# Substitutions in an antibody against a Neisseriales DNA-binding protein

The target is a DNA-binding protein from Neisseriales, possibly a single domain of it: MELSVYIHCVGDETAARQFGVAIRTASSWRRMERAPSPQQALKIVELSAGKVDWKGIYAPYARHRLRRAGERSLPSSLLLGD

The starting binder is an antibody Fv: VH: QVQLQQSGAELVKPGASVKLSCKASGYTFIGPDFYWVKQRPGQGLEWIGEIDRIDGKTNFNEKFKSKATLTVDKSSSTAYMQLSSLTSEDSAVYYCTRGFWLEYWGQGTLVTVSA VL: DIQMTQSPASLSVSVGETVTITCRASENINGNLAWYQQKQGKSPQLLVYAASYKGDGVPSRFSGSGSGTQYSLKINSLQSEDFGSYYCQHSSASTSTFGGGTKLEIK

A model of the two together, with the target as the first chain:
């Protein structure tokens, strides 16, 4: 199960309590603005009994970062209306 | 392997109190909460409430707020539920559970309230 | 509070039949719904979590589906060990609610 899907399902407050992090941290994971550290990922895998696994944590985040990198490659003329 | 061992059956008189226990053992599960569930004979499941094993914070079904008191002994990984002012409506099997989707269930404790 | 309406309340069926049990939430629950099986005289056991994910060791004949307010548990090719009671459940950060249950009996 993907981490972002899990957090959408249970809600930010519930995920934060379950994983022992701030609500803002859980929401940043749901939005894929940040990924858990390896130490946090280990806790997520253990606490979810493997229902949220290493692939579910990092693969969607990696794809998201590649899309965001492509968006930032837009021509400077489009970003600068001057 | 996670196991939840509940205390033995109780036969009690109306108006008394009873304290049920639920000991977690096996795999060290870090999830914060113990959940308690009521099931009257031949009836469905009712959520009573939950207690965070780390800070002792509780949430209750409004129906059970004045009936049940939840506590936890962190050092022994044991949760307790005290039921007060018992009536015949409190005769039921009581389960403790743990896990994000109640993956782990105790064997249940039968409470019989008899005049 | 979110209410869970489960149907049917009871069902009499034969081995080999396909069964569908439904659960309706009073508001959108974003797939945060679990299904449990309780055999006579036993504790409940998790079948499905997050609407459609099967728990460990759950036979392939069980499947969950649904979104928003409407959810279903389907049992294909019912086996003799599948008789018992079934419950849906939703949890929020502060409360939890079970459906009323479905008793599955041998015809």
């Amino acid at each position: 199960m993907e981490l972002s899907v899990y957090i959408h399902c249970v809600g930010d407050e519930t995920a934060a309590r379950q994983f022992g992090v701030a609500i803002r941290t859980a929401s940043s994971w749901r939005r894929m603005e940040r990924a858990p550290s390896p130490q946090q990922a280990l806790k997520i895998v253990e606490l979810s009994a493997g229902k949220v696994d290493w692939k579910g944590i990092y693969a969607p985040y990696a794809r998201h970062r590649l899309r965001r990198a492509g968006e930032r490659s837009l021509p400077s003329s489009l970003l600068l209306g001057d | 392997q996670v196991q939840l061992q509940q205390s033995g059956a109780e036969l009690v008189k109306p108006g008394a109190s009873v304290k049920l226990s639920c000991k977690a053992s096996g795999y060290t599960f870090i999830g914060p909460d113990f959940y308690w569930v009521k099931q009257r004979p031949g009836q469905g499941l009712e959520w009573i409430g939950e207690i965070d094993r780390i800070d002792g914070k509780t949430n209750f079904n409004e129906k059970f707020k004045s009936k049940a008191t939840l506590t936890v002994d962190k050092s022994s990984s044991t949760a307790y539920m005290q039921l007060s002012s018992l009536t015949s409506e409190d005769s039921a099997v009581y389960y403790c559970t743990r896990g994000f989707w109640l993956e782990y269930w105790g064997q249940g404790t039968l409470v019989t309230v008899s005049a | 509070d979110i209410q869970m309406t489960q149907s049917p309340a009871s069902l009499s069926v034969s081995v080999g039949e396909t069964v569908t049990i439904t659960c309706r939430a009073s508001e959108n629950i974003n797939g945060n719904l679990a299904w449990y099986q309780q055999k006579q005289g036993k504790s409940p056991q998790l079948l499905v979590y997050a609407a459609s994910y099967k728990g460990d060791g759950v036979p392939s004949r069980f499947s969950g589906s649904g979104s928003g307010t409407q959810y279903s548990l389907k049992i294909n090719s019912l086996q003799s060990e599948d008789f018992g009671s079934y419950y849906c459940q939703h949890s929020s950060a502060s409360t939890s609610t079970f459906g009323g249950g479905t008793k599955l009996e041998i015809k």

The site spans target helix residues V5, Y6, H8, C9, V10, E13, T14, R17, Q18, F19, E46, L47 and S48, and loop residues M1, A49 and K51. Binder residues are marked HC (heavy chain) or LC (light chain) and numbered sequentially along each chain; unmarked residues are the target's.

All structures and binding outcomes here are computer predictions, not measurements. Each step is compared with the parent sequence, the best design up to that point.

## Step 1: HC W101F

Q: HC W101, in CDR-H3, packs against Y6, C9, V10 and K51. Does predicted binding survive HC W101F intact?

A: No, it weakens, and the variant has no reliable pose. In this setting, the smaller ring may cover too little of that largely nonpolar patch.

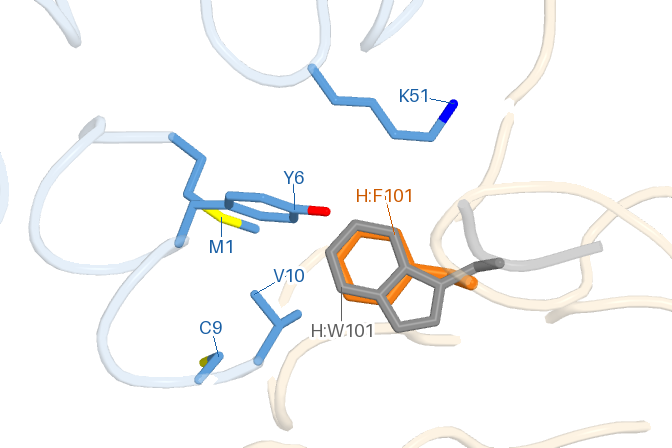
HC W101F with Y6, C9, V10 and K51, showing the old side chain in gray, the new in orange and target residues in blue. Dashes in these pictures mark polar contacts in a single prediction; the text counts only contacts that most of the models share.

## Step 2: HC F100I and LC A93V

Q: HC F100, in CDR-H3, contacts Y6, Q18, F19, L47 and S48, while LC A93, in CDR-L3, touches E13. Is a gain, loss or no change predicted from HC F100I with LC A93V?

A: A large loss, with no dependable placement. Losing the flat ring or crowding E13 could be responsible; the pair cannot tell us which.

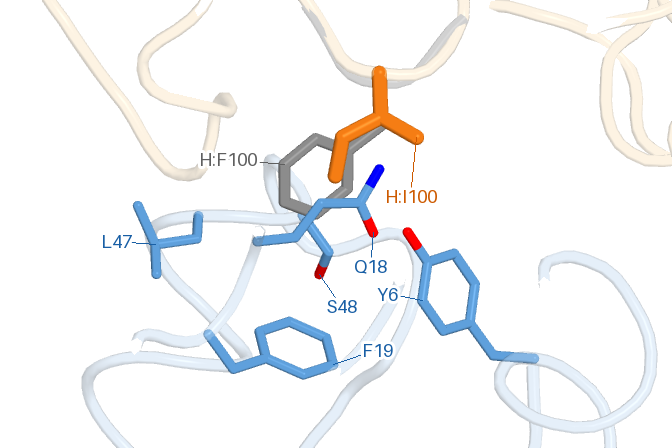
HC F100I, overlaid on the parent pose, with Y6, Q18, F19, L47 and S48.

## Step 3: HC E103W and LC Y49W

Q: HC E103, in CDR-H3, forms a salt bridge with K51 and packs against it, as does the ring of framework residue LC Y49. Is the double tryptophan variant predicted to bind worse than the parent sequence?

A: Yes, far worse, and its pose is uncertain. Removing the charge partner and adding bulk around K51 are both plausible causes.

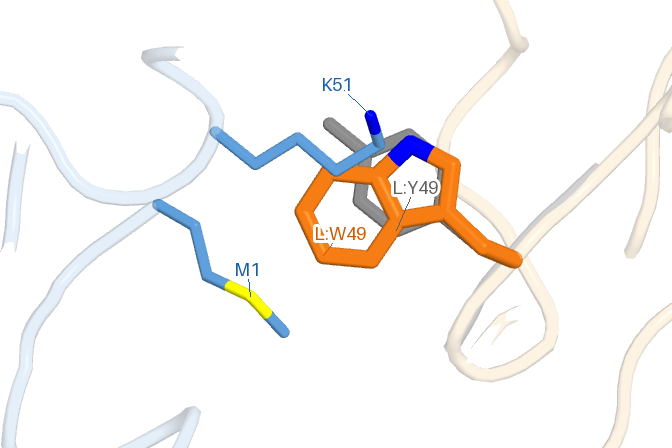
LC Y49W, overlaid on the parent pose, with M1 and K51.

## Step 4: LC A93G

Q: The LC A93 methyl rests against E13. Does modelled binding survive LC A93G intact?

A: No, it weakens sharply, and no clear pose emerges. Glycine removes the methyl and may also loosen the loop.

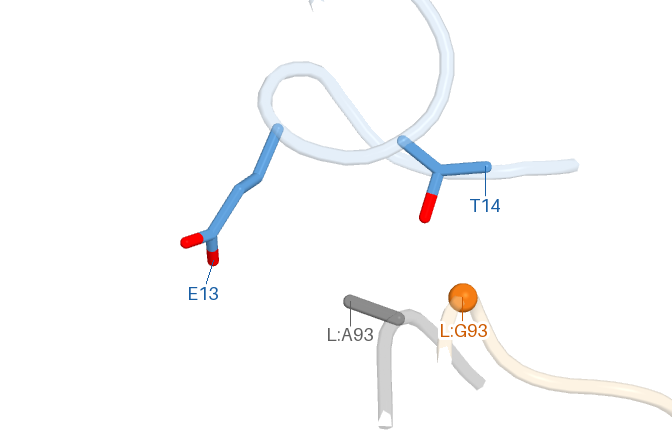
LC A93G with E13 and T14.

## Step 5: LC Y49L

Q: LC Y49 lies against K51. Should we expect a gain, loss or no change from LC Y49L?

A: A large predicted loss, without a trustworthy pose. Leucine is hydrophobic but lacks tyrosine's flat face and hydroxyl, either of which may matter beside lysine.

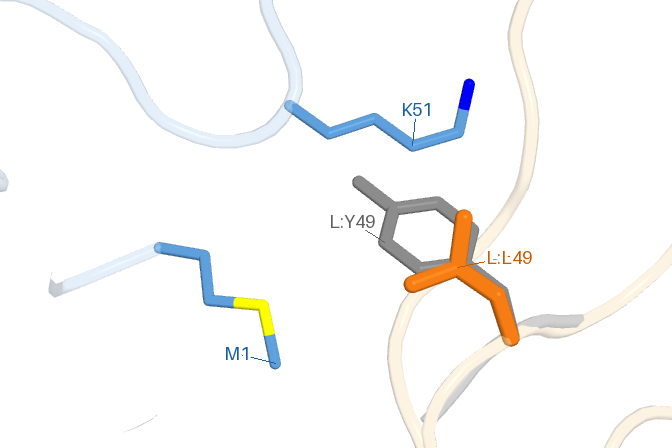
LC Y49L, overlaid on the parent pose, with M1 and K51.

## Step 6: HC D33F

Q: HC D33, in CDR-H1, makes a salt bridge with R17. Is HC D33F predicted to bind worse than the parent sequence?

A: No, it is better, and it becomes the parent sequence. The ring packs against R17 and Q18, and the LC A93 backbone gains a hydrogen bond to R17. HC F100 trades Y6, F19 and L47 for V10 and T14. Because HC E50 also pairs with R17, covering these long side chains is probably worth more than a second acid.

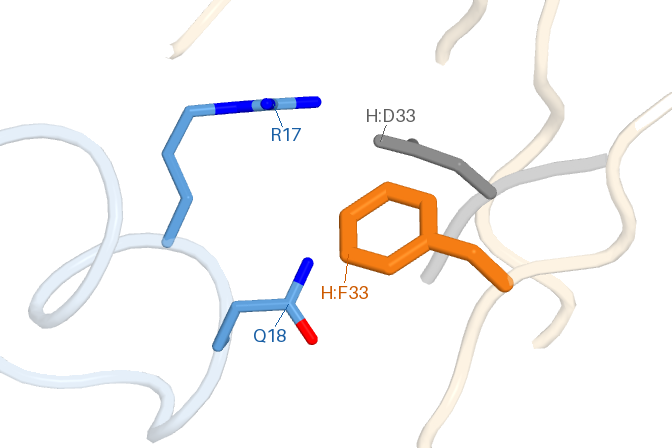
HC D33F with R17 and Q18.

## Step 7: LC Y49P

Q: LC Y49 still contacts K51. Does predicted binding survive LC Y49P intact?

A: No, it drops steeply, and the placement is unreliable. Proline removes the aromatic ring and may distort the framework backbone.

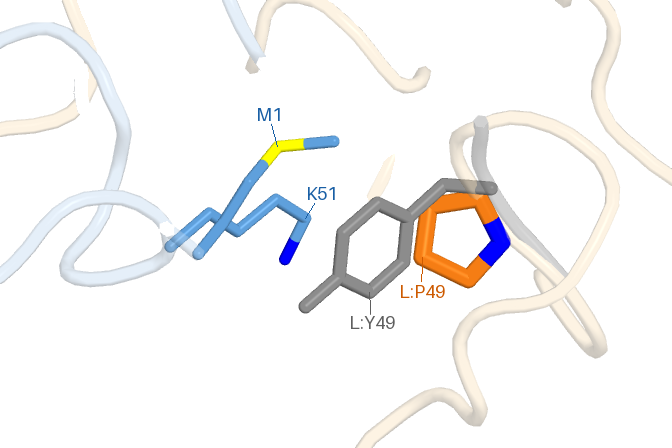
LC Y49P, overlaid on the parent pose, with M1 and K51.

## Step 8: LC Y49F and LC Y53T

Q: LC Y49 touches K51, and LC Y53, in CDR-L2, touches M1. Is a gain, loss or no change predicted from LC Y49F with LC Y53T?

A: A large loss, with the pose unresolved. A ring at LC 49 does not preserve this variant, but either the missing hydroxyl or reduced cover of M1 could be the cause.

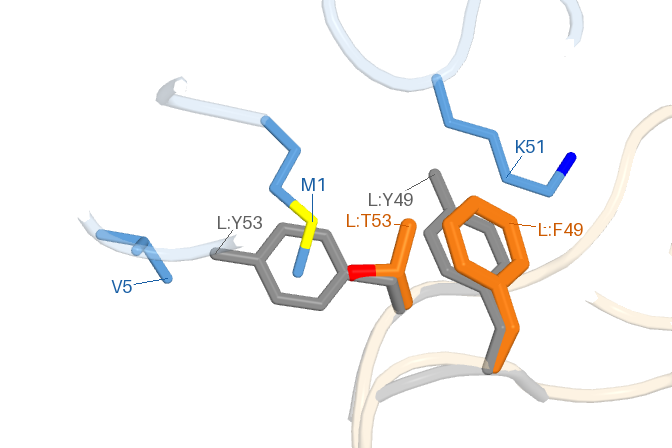
LC Y49F and LC Y53T, overlaid on the parent pose, with M1, V5 and K51.

## Step 9: LC Y49Q

Q: Glutamine puts an amide where LC Y49 meets K51. Is LC Y49Q predicted to bind worse than the parent sequence?

A: Yes, far worse, with no convincing pose. Neither a polar nor an aliphatic side chain has stood in here, suggesting that tyrosine's particular shape and chemistry matter.

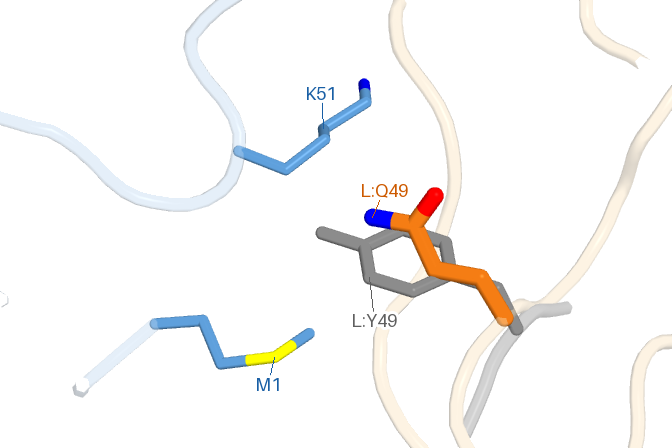
LC Y49Q with M1 and K51.

## Step 10: HC G31V and HC E103D

Q: HC G31, in CDR-H1, grazes L47, and HC E103 both packs and pairs with K51. Does modelled binding survive HC G31V with HC E103D intact?

A: Yes, about intact, so the parent sequence stays. Valine also only grazes L47, while aspartate keeps the salt bridge without the packing. HC W101 picks up Y6, and LC A50 picks up M1. A shorter acid seems tolerable, though the two effects could offset each other.

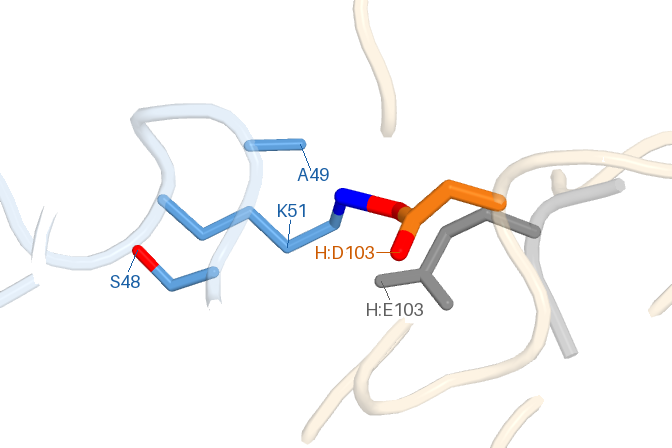
HC E103D with S48, A49 and K51.

## Step 11: HC Y35I

Q: HC Y35, in CDR-H1, hydrogen-bonds to Q18. Should we expect a gain, loss or no change from HC Y35I?

A: Essentially no predicted change, and the substitution is not kept. Isoleucine makes no lasting target contact, HC F33 loses Q18, and LC A50 gains M1. The hydrogen bond appears dispensable, perhaps because water can replace it.

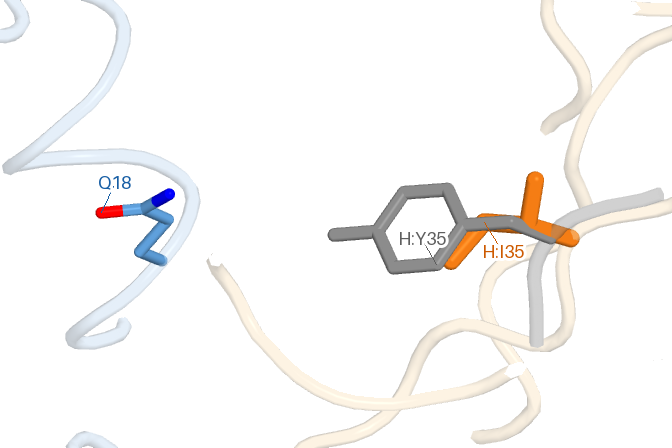
HC Y35I with Q18.

## Step 12: HC W101F

Q: With HC F33 present, HC W101 contacts C9, V10 and K51. Is HC W101F predicted to bind worse than this parent sequence?

A: No, it is better, and it is carried forward. HC F101 packs against Y6 and K51. HC F100 leaves V10 and T14 for F19, L47 and S48, while HC F33 loses Q18. The smaller ring may let its neighbour settle back toward L47. The same substitution hurt in step 1, so its predicted value depends on HC D33F.

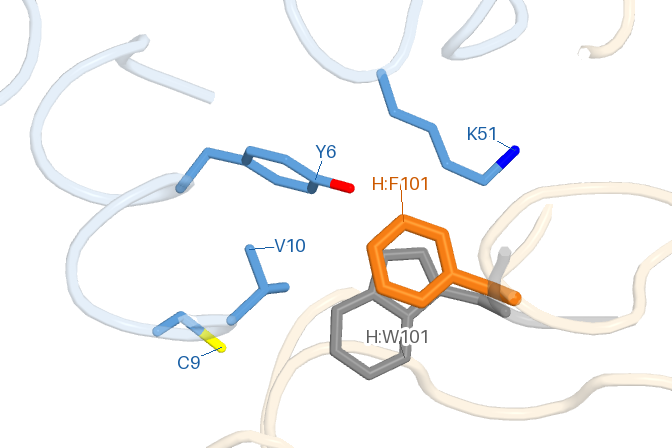
HC W101F with Y6, C9, V10 and K51.

## Step 13: LC A93G

Q: LC A93 now touches E13 and hydrogen-bonds through its backbone to T14 and R17. Does predicted binding survive LC A93G intact?

A: No, it weakens. The backbone bonds remain, but the E13 contact goes, as does one between HC F29 and E46. Together with step 4, this suggests the methyl supplies useful packing or rigidity.

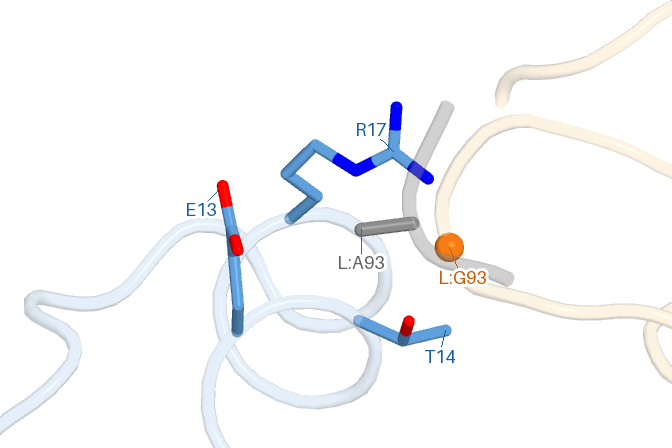
LC A93G with E13, T14 and R17.

## Step 14: LC G55N

Q: LC G55, in CDR-L2, has no consistent target contact. Is a gain, loss or no change predicted from LC G55N?

A: No real change, so the parent sequence stands. Asparagine only brushes K51, apparently too lightly to matter.

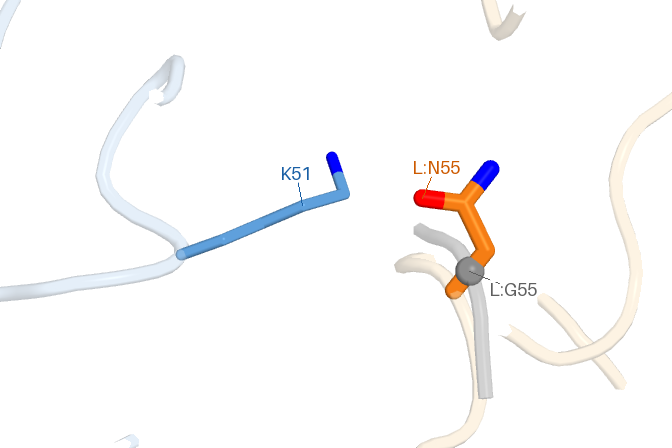
LC G55N with K51.

## Step 15: HC E103D and LC G55N

Q: HC E103 packs and pairs with K51, while LC G55 makes no regular contact. Is HC E103D with LC G55N predicted to bind worse than the parent sequence?

A: No, it is better, and both substitutions are kept. HC D103 holds the salt bridge, and LC N55 hydrogen-bonds to K51. In CDR-H1, HC I30 meets A49, HC P32 meets Q18, and HC G31 forms a backbone-to-backbone hydrogen bond with L47. LC A50 loses M1.

Neither substitution helped in its earlier setting, so they may cooperate, with the shorter acid positioning K51 within reach of the amide. However, HC E103D has not been tested alone.

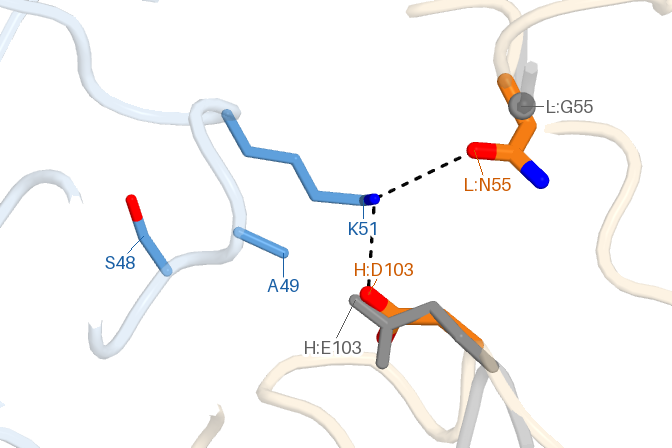
HC E103D and LC G55N with S48, A49 and K51.

## Step 16: LC G31D

Q: LC G31, in CDR-L1, sits just within reach of C9. Does modelled binding survive LC G31D intact?

A: No, it weakens. Aspartate likewise only skims C9. LC A50 regains M1, but the three CDR-H1 contacts from step 15 disappear. The local contacts do not explain this distant effect.

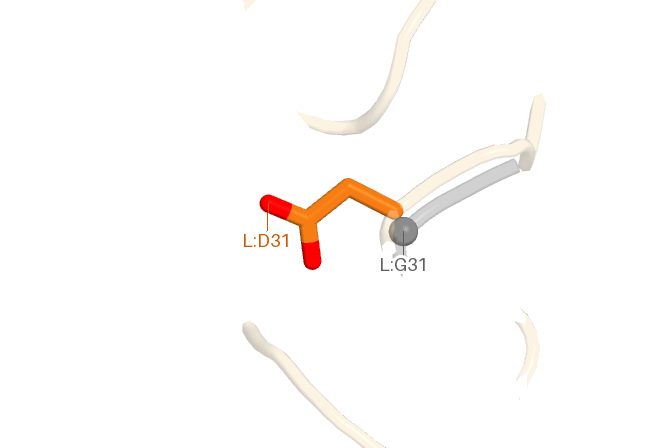
Close-up of LC G31D, with no target residue near enough to draw.

## Step 17: HC F100Y

Q: HC F100 packs against Y6, Q18, F19, L47 and S48. Should we expect a gain, loss or no change from HC F100Y?

A: A large predicted loss. Tyrosine hydrogen-bonds to the Q18 backbone but packs against only Q18 and L47. The same three CDR-H1 contacts vanish, and LC A50 touches M1. The hydroxyl probably pulls the ring out of its mostly nonpolar seat, costing more than one bond repays.

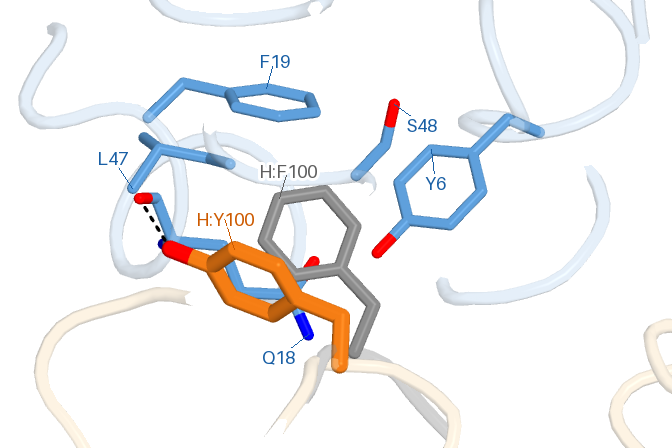
HC F100Y with Y6, Q18, F19, L47 and S48.

## The resulting design

The best design comes from step 15 and carries HC D33F, HC W101F, HC E103D and LC G55N. It is predicted to bind far better than the start, with a confidently modelled interface.

Its sequence is: VH: QVQLQQSGAELVKPGASVKLSCKASGYTFIGPFFYWVKQRPGQGLEWIGEIDRIDGKTNFNEKFKSKATLTVDKSSSTAYMQLSSLTSEDSAVYYCTRGFFLDYWGQGTLVTVSA VL: DIQMTQSPASLSVSVGETVTITCRASENINGNLAWYQQKQGKSPQLLVYAASYKNDGVPSRFSGSGSGTQYSLKINSLQSEDFGSYYCQHSSASTSTFGGGTKLEIK

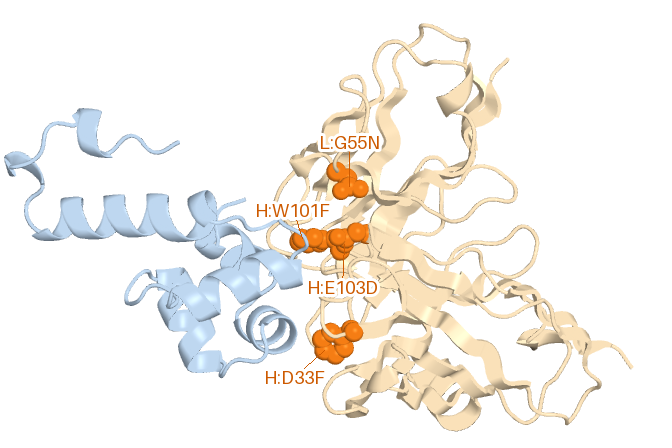
The whole final complex, with the target pale blue, the binder pale orange and side chains that differ from the start as orange spheres.

## What this target wants

The predictions favor an aromatic core. Phenylalanine at HC 100 sits among Y6, Q18, F19, L47 and S48. Another at HC 33 covers R17 and Q18, with HC E50 supplying the counter-charge. Once that ring is present, phenylalanine is preferred to tryptophan at HC 101, beside Y6, V10 and K51.

Around K51, they favor tyrosine at LC 49 and the combination of aspartate at HC 103 with asparagine at LC 55. At LC 93, they favor alanine, which touches E13 while its backbone bonds to T14 and R17. The hydrogen bond from HC Y35 appears optional.

They argue against replacing LC Y49, adding a hydroxyl at HC 100, trimming LC 93 to glycine or placing aspartate at LC 31.